# Recognizing a charged helical surface: a nanobody against Cmr5

A surface that mixes acidic, basic and nonpolar side chains poses a difficult chemical problem. A binder must cover the nonpolar groups, compensate the polar ones for the water they lose, and approach each charge without being repelled by its neighbours. The helices and loops of Cmr5, a CRISPR type III-B/RAMP module-associated protein from Pseudomonadota, present such a site.

Target sequence: MRTMDQQRAEYAWEHVRGRCAKDYANLAKSMPAMVMTNGLMPTLAFLEGKGDAHHRRLLSDVLGWLIQRQILESEPDFRDAMEQLRKMSAREYQRATEETLAILKWIRHFADAVKE

Starting nanobody: EVQLVESGGGLVQPGGSLTLSCAASGFTISTKDMAWYRQAPGKKRELVAGIYIGGFRDYMDSVKGRFTISRDNAKNSVYLQMNSLRAEDTAVYYCATAIDDDYDFRELGDDLGLWGQGTLVTVSS

Co-folded model of the target and the binder:
């Protein structure tokens, strides 16, 4: 069984390695700070609200990780994902935030390494 | 040979429901982001719903709460459950995926997407 951090690295690599545009990589650089400053739900809402391809791709990569970790259930759309996060206990929400920061660290590093 | 085949279209009354199916062959849908588009006569083709590899789903505003995209990896198929249908939902519905993994299903044009043949949905009294 691989460590959790190895699983995060594998997920991030698989989602970045063949389809990383410079705009995605630049966006990924700023996301950990945005989560730390504004919180998880406002950051996800920002990504949804921008509406262009690289914001939506990064949103899907983050939410996809939370789904794989079973922090988010089913295959939610954005509204359902926010409803699940809103209803979480403080401990569950903190875990969701910590996993988001953890996956963004790997996404940012791999995106920077393979960007054009 | 890579194919997408839609089925399940038909005539339905306003307020009714319909389930569209899309069978994929020649590739495994679990490795692709999948989408439904639609095109009404005289209008541009527009994204209706998409499902990302990781399970995140996205919908156009006018169908949120009414339509649900899903997939069944065992049947290599994607579905669109359409509820509370309206006259403006009348269109040919297409299943699609990007030919190249570099493109998001929201950016598919004729040259960038693998498209099915379409299935007609008519919502009329």
């Amino acid at each position: 069984m691989r460590t959790m951090d190895q699983q995060r690295a594998e997920y991030a690599w698989e989602h970045v390695r063949g389809r990383c545009a410079k705009d995605y990589a630049n966006l990924a650089k700023s996301m950990p700070a945005m989560v730390m400053t504004n919180g998880l739900m406002p950051t996800l809402a920002f990504l949804e609200g921008k509406g262009d391809a690289h914001h939506r791709r990064l949103l899907s990569d983050v939410l996809g990780w939370l789904i794989q970790r079973q922090i988010l259930e089913s295959e939610p759309d954005f509204r359902d994902a926010m409803e699940q996060l809103r209803k979480m206990s403080a401990r569950e929400y903190q875990r969701a935030t910590e996993e988001t920061l953890a996956i963004l660290k790997w996404i940012r590093h791999f995106a920077d390494a393979v960007k054009e | 040979e890579v194919q997408l085949v839609e089925s399940g279209g038909g005539l339905v009354q306003p307020g009714g429901s319909l389930t569209l199916s899309c069978a994929a062959s020649g590739f495994t849908i679990s490795t692709k982001d999948m989408a439904w588009y639609r095109q009404a006569p005289g209008k541009k083709r527009e994204l209706v719903a998409g499902i990302y590899i990781g399970g995140f789903r996205d919908y156009m505003d006018s169908v949120k709460g009414r339509f649900t995209i899903s997939r069944d990896n065992a049947k290599n198929s994607v579905y669109l459950q359409m509820n509370s249908l309206r006259a403006e939902d009348t269109a040919v519905y297409y299943c699609a995926t990007a030919i190249d993994d570099d493109y998001d299903f929201r950016e598919l044009g004729d040259d960038l997407g693998l498209w099915g043949q379409g299935t007609l949905v008519t919502v009329s009294s």

All structures and binding effects described here are predicted by computation, and none is measured. Each trial is compared with the reference, the best design so far, and its substitutions are discarded unless stated otherwise. Numbering runs sequentially along each chain and follows no antibody scheme. Residues belong to the binder unless assigned to the target.

## Trial 1: Ile54 and Glu55

With isoleucine in place of Gly54 and glutamate in place of Gly55, the design ranks lower. Both CDR2 glycines graze target Ile67, and the variant has no reliable pose. Side chains may not fit here.

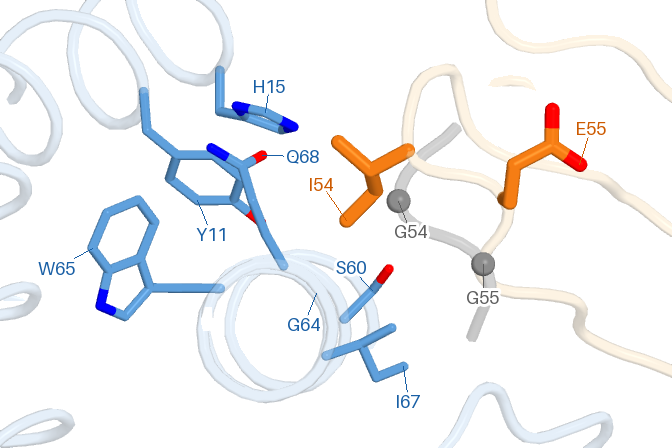
Isoleucine and glutamate in place of Gly54 and Gly55 near target Gly64 and Ile67, with old side chains gray, new ones orange and target residues blue. The close-ups each come from a single predicted structure, whose polar contacts are dashed; some don't hold up in repeat predictions, and the text doesn't count them.

## Trial 2: Glu33, Trp54 and His102

Glutamate in place of Asp33, tryptophan in place of Gly54 and histidine in place of Asp102 lower the predicted affinity. In the reference, Asp33 of CDR1 forms a salt bridge with target Arg19, which Asp102 also brushes. The variant cannot be placed confidently, perhaps because tryptophan crowds the target helix.

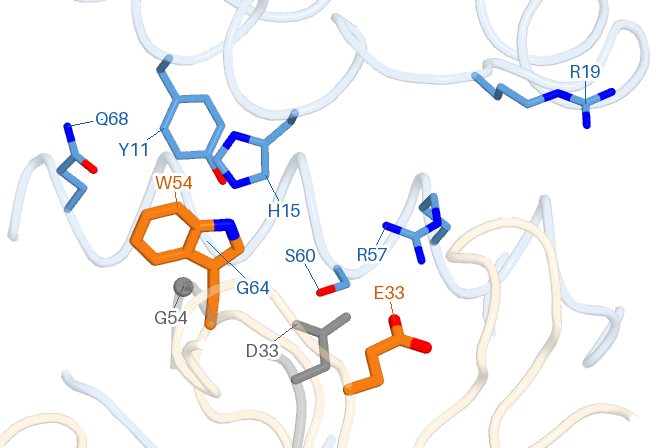
Tryptophan and glutamate in place of Gly54 and Asp33, with target Arg19 and Gly64.

## Trial 3: Trp52, Asn57 and Phe59

A design with tryptophan in place of Tyr52, asparagine in place of Arg57 and phenylalanine in place of Tyr59 is expected to be a weaker binder. Tyr52 originally rests on target Ser60, and Arg57 hydrogen-bonds to the target backbone at Glu75 and Pro76. The new pose is too uncertain to show what survives.

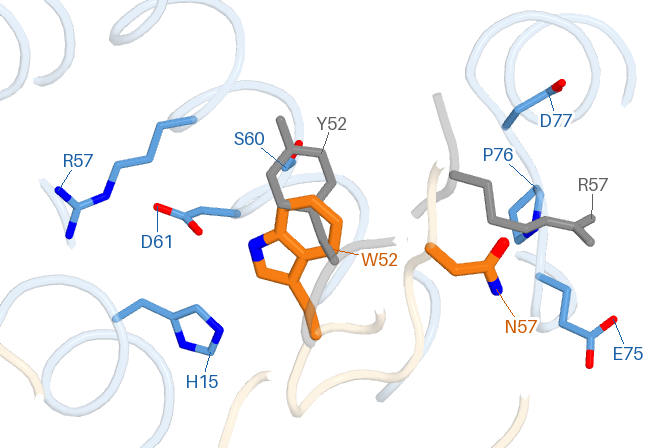
Asparagine and tryptophan in place of Arg57 and Tyr52, with target Ser60, Glu75 and Pro76.

## Trial 4: Ile56, Ser57 and Gly102

The modelled interface deteriorates with isoleucine in place of Phe56, serine in place of Arg57 and glycine in place of Asp102. Phe56 covers a partly nonpolar patch formed by target Leu59, Ser60, Leu63, Asp77 and Phe78. Shrinking both it and Arg57 may sacrifice packing, but no dependable pose emerges.

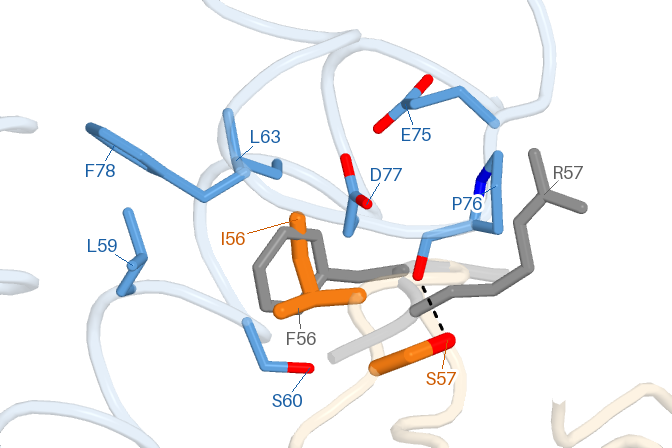
Isoleucine and serine in place of Phe56 and Arg57, with target Leu63, Glu75 and Phe78.

## Trial 5: Gln53 and Asn107

With glutamine in place of Ile53 and asparagine in place of Glu107, the design ranks higher and becomes the reference. Ile53 has no lasting contact, whereas Gln53 lies against target His15. Position 107 only skims target Ala53 in either form. The longer, polar glutamine plausibly helps, although the two substitutions are not separated.

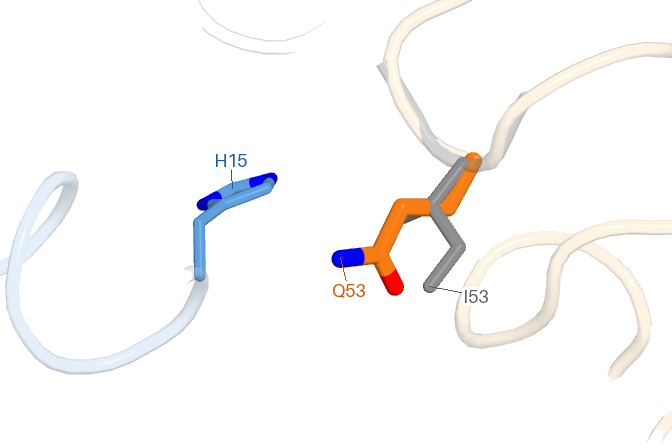
Glutamine in place of Ile53, beside target His15.

## Trial 6: Asn33 and Glu58

Asparagine in place of Asp33 and glutamate in place of Asp58 give a much lower predicted affinity. In the reference these aspartates pair with target Arg57 and Arg56, respectively. Neutral asparagine cannot form a salt bridge, which may matter, but the variant's placement is unresolved.

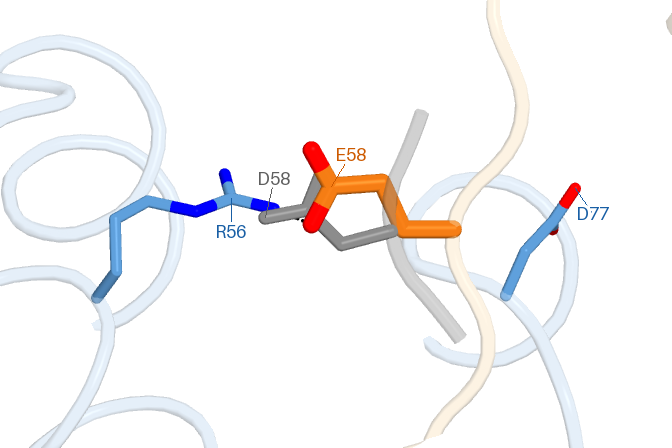
Glutamate in place of Asp58, with target Arg56 and Asp77.

## Trial 7: Ser57 and Asp107

The variant with serine in place of Arg57 and aspartate in place of Asn107 is far inferior by the score. It has no trustworthy pose. Arg57 runs along the target loop from Glu75 to Asp77, and serine is probably too short to replace its side-chain contacts.

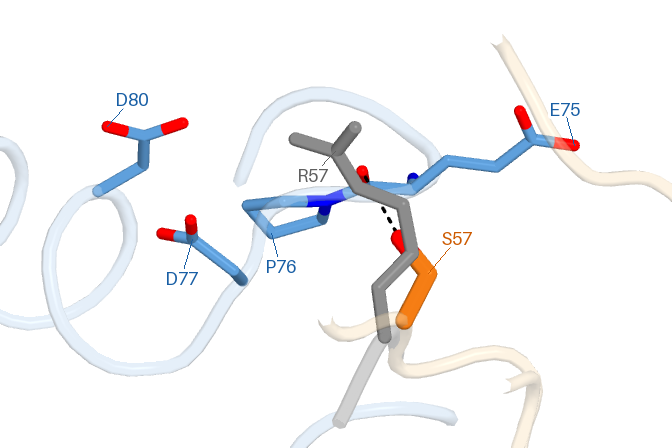
Serine in place of Arg57, beside target Glu75, Pro76 and Asp77.

## Trial 8: Asn32, Leu56 and Ser112

Asparagine in place of Lys32, leucine in place of Phe56 and serine in place of Leu112 improve the modelled interface, and all three carry forward. Leu56 retains the ring's partners except target Leu63. Its backbone and that of Gly54 gain hydrogen bonds to target Ser60, Gln53 bonds to the backbone of target Glu14, and Tyr52 meets target Arg57.

The smaller leucine may let CDR2 settle more snugly. Positions 32 and 112 make no steady contact, but could contribute indirectly.

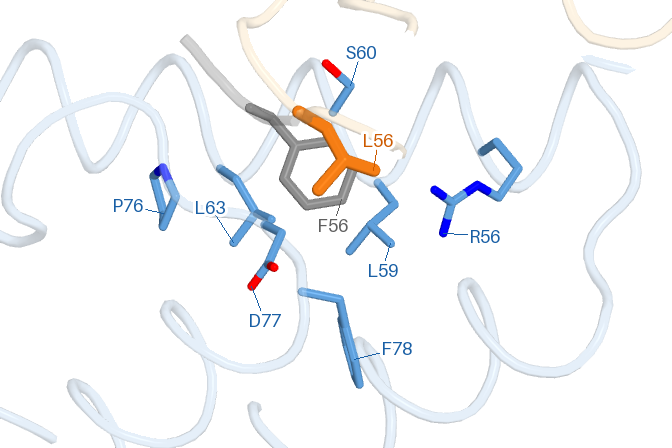
Leucine in place of Phe56, among target Leu59, Ser60, Leu63 and Phe78.

## Trial 9: Trp33 and Glu58

With tryptophan in place of Asp33 and glutamate in place of Asp58, the nanobody is expected to be a much weaker binder. Salt bridges from position 33 to target Arg19 and Arg57 vanish, the pose shifts, and Gln53 loses target Glu14 and His15. Glu58 still pairs with target Arg56 but approaches the like charge of target Glu48. A new bridge from Arg106 to that glutamate apparently fails to compensate.

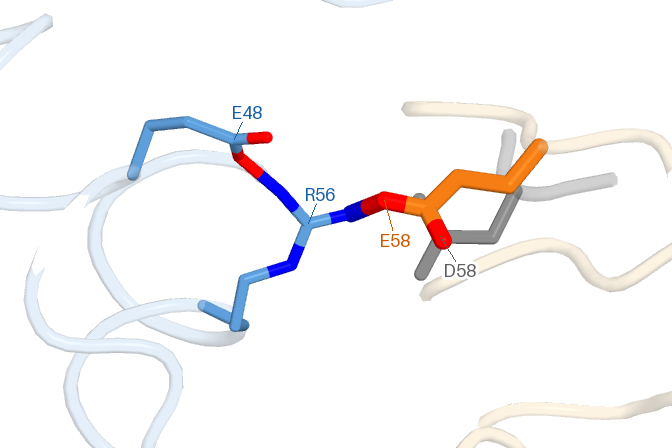
Glutamate in place of Asp58, with target Glu48 and Arg56.

## Trial 10: Leu54, Tyr101 and Val104

Leucine in place of Gly54, tyrosine in place of Asp101 and valine in place of Asp104 yield a design that ranks far lower. They disturb positions that engage target Ser60, Arg19 and Ala53, respectively. Without a credible pose, crowding in CDR2 cannot be distinguished from the loss of CDR3 acids.

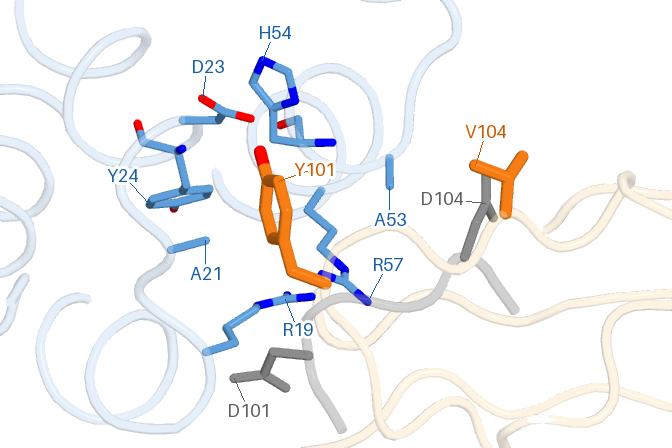
Tyrosine and valine in place of Asp101 and Asp104, overlaid on the reference pose near target Arg19, Ala53 and Arg57.

## Trial 11: Ile53 and Ile105

Predicted affinity is lower with isoleucine in place of both Gln53 and Phe105. Ile53 still touches target His15, but a hydrocarbon cannot reproduce glutamine's hydrogen bonds to target Glu14 and Arg19. Backbone bonds from Gly55 and Leu56 to target Ser60 also disappear. Position 105 has no stable contact before or after, so the lost amide is the likelier cause.

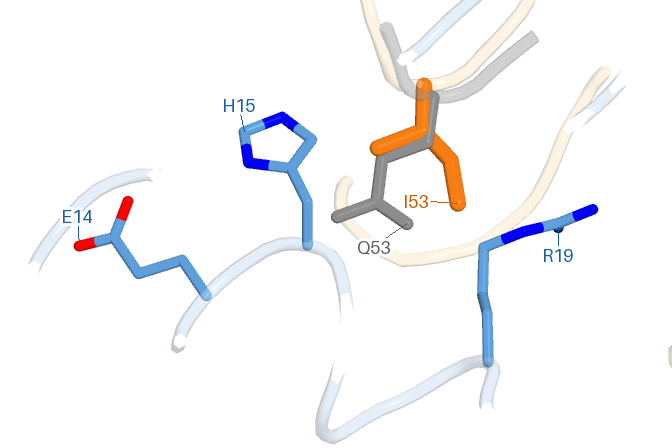
Isoleucine in place of Gln53, with target Glu14, His15 and Arg19.

## Trial 12: Ile53 and Phe56

With isoleucine in place of Gln53 and phenylalanine in place of Leu56, the modelled interface deteriorates sharply. Restoring these starting residues removes the hydrogen-bonding amide and returns bulk beside target Ser60. Both may hurt, though the resulting geometry is uncertain.

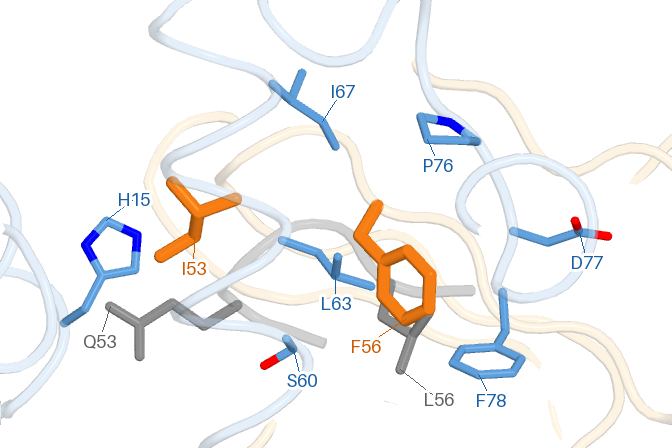
Phenylalanine and isoleucine in place of Leu56 and Gln53, with target His15, Ser60 and Phe78.

## Trial 13: Ile53 and Leu112

Isoleucine in place of Gln53 and leucine in place of Ser112 make the design far inferior by the score. Glutamine's hydrogen bonds are lost again, along with backbone bonds from Leu56 to target Ser60 and from Tyr103 to target Arg57. Position 112 holds no steady contact, so the contacts do not clearly explain why the loss exceeds that in trial 11.

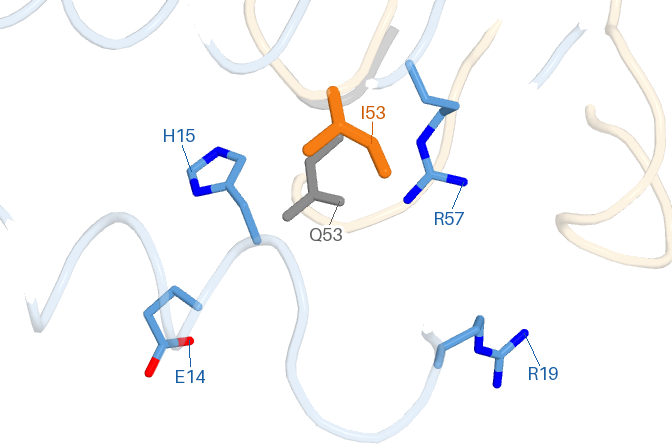
Isoleucine in place of Gln53, near target Glu14, His15, Arg19 and Arg57.

## Trial 14: Asn56 and Val104

A nanobody with asparagine in place of Leu56 and valine in place of Asp104 is expected to be a far weaker binder. No convincing pose is found. Asparagine resembles leucine in size, but its amide probably suits target Leu59 and Phe78 poorly. Losing Asp104, which sits against target Ala53, may also contribute.

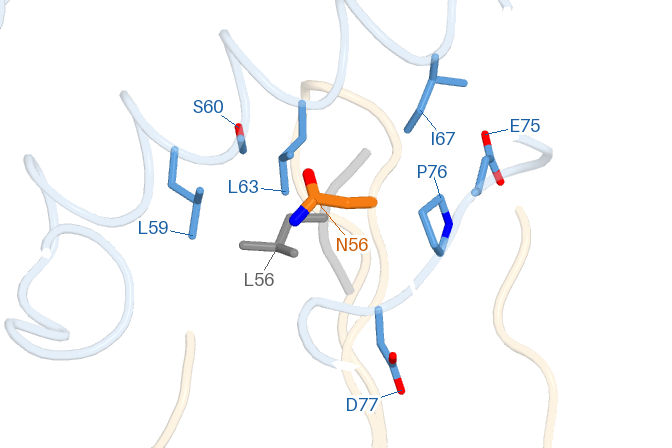
Asparagine in place of Leu56, with target Leu59, Ser60 and Leu63.

## Trial 15: Met54 and Gln57

With methionine in place of Gly54 and glutamine in place of Arg57, predicted affinity is much lower. The original residues hydrogen-bond to target Ser60 and Glu75, respectively, while the variant's contacts cannot be assigned. The result again fits a shortage of room at position 54.

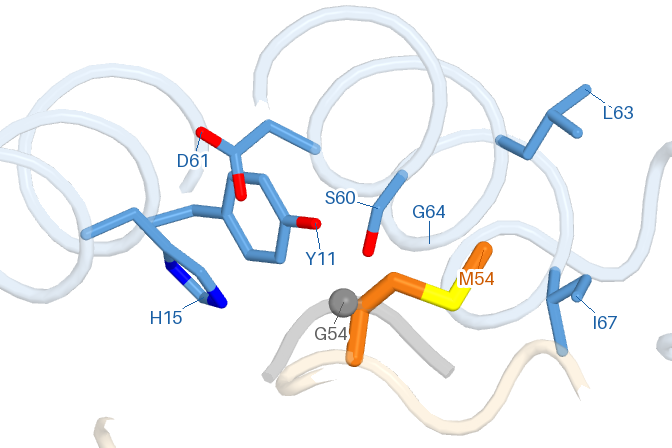
Methionine in place of Gly54, with target Ser60, Gly64 and Ile67.

## Trial 16: Val51, Phe52 and Tyr104

The design with valine in place of Ile51, phenylalanine in place of Tyr52 and tyrosine in place of Asp104 ranks much lower. Position 51 stays marginal, and Phe52, lacking the hydroxyl, loses contact with target Arg57. Tyr104 gains a hydrogen bond to the backbone of target Gly51. However, Gly55 and Leu56 lose theirs to target Ser60, as does Asp101 to target Arg19, and these losses seem to outweigh the gain.

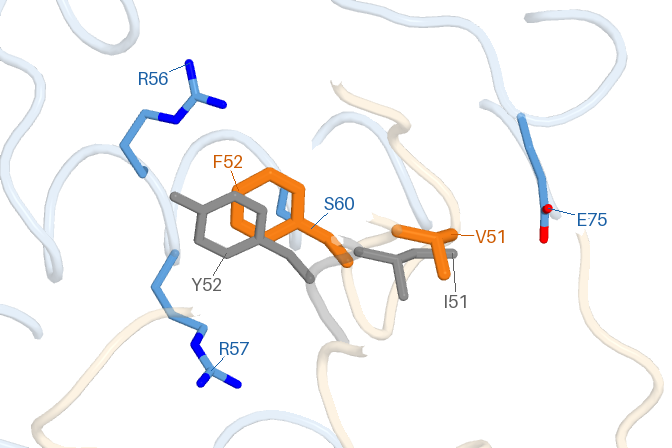
Phenylalanine and valine in place of Tyr52 and Ile51, with target Arg56, Arg57, Ser60 and Glu75.

## Trial 17: Ala58 and Ser100

Alanine in place of Asp58 and serine in place of Asp100 raise the predicted affinity, and both are kept. Ala58 gives up the salt bridge to target Arg56 and merely brushes target Asp77, while position 100 still lacks a steady partner. As the pose shifts, Leu56 reaches target Leu63 and Arg57 forms a salt bridge with target Glu75. Asp33 loses its bridge to target Arg19, and Tyr52 leaves target Arg56 and Arg57.

An acid at position 58, near target Glu48 and Asp77, may cost more than its bridge returns, though neither substitution is tested alone.

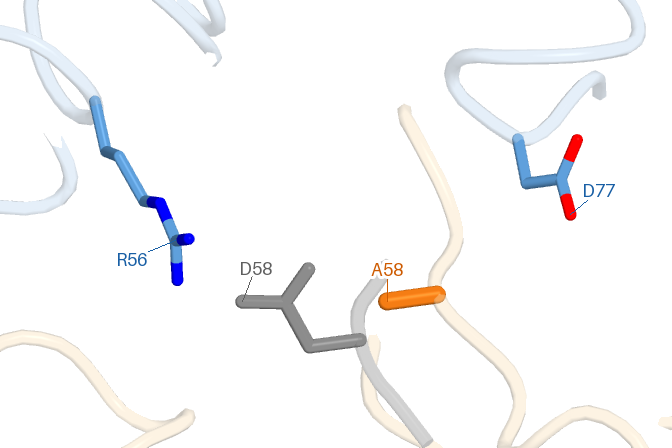
Alanine in place of Asp58, with target Arg56 and Asp77.

## What the site asks of a binder

The best design comes from trial 17 and also carries the substitutions of trials 5 and 8. It ranks far higher than the start, and its interface is confidently predicted.

Final sequence: EVQLVESGGGLVQPGGSLTLSCAASGFTISTNDMAWYRQAPGKKRELVAGIYQGGLRAYMDSVKGRFTISRDNAKNSVYLQMNSLRAEDTAVYYCATAISDDYDFRNLGDDSGLWGQGTLVTVSS

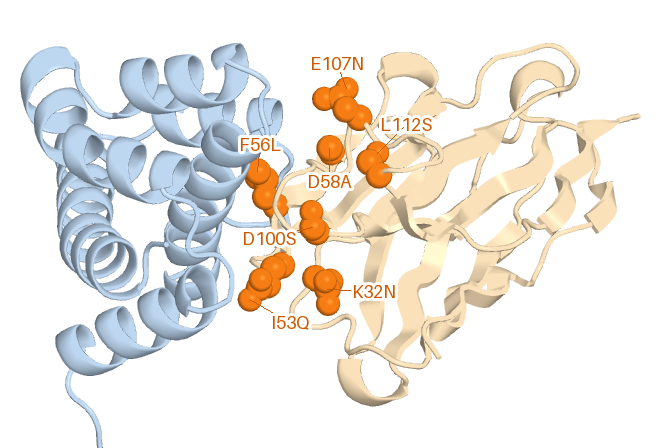
The final complex, with the target pale blue, the binder pale orange and side chains that differ from the start as orange spheres.

Because every trial combines substitutions, preferences at single positions remain inferences. The predictions favor a close-fitting CDR2, with tyrosine at 52 against target Ser60 and a hydrogen-bonding glutamine at 53 by target His15 and Arg19. Glycines at 54 and 55 lead into a nonpolar leucine at 56 on target Leu63, followed by arginine at 57 along target Glu75 to Asp77 and a small neutral residue at 58.

Charged residues surround this core. In the framework, Asp61 pairs with target Arg79, and Lys64 with target Asp77 and Asp80. In CDR3, Asp101 rests on target Arg19 and Asp104 on target Ala53 and Arg56, while Arg106 bridges to target Glu48 despite lying near target Arg56.

The predictions disfavor bulk at 54, isoleucine at 53, a polar residue at 56, shorter side chains at 57, glutamate at 58, and replacement of Asp33 or Asp104. Overall, they favor a well-seated CDR2 over the gain of any one salt bridge or hydrogen bond.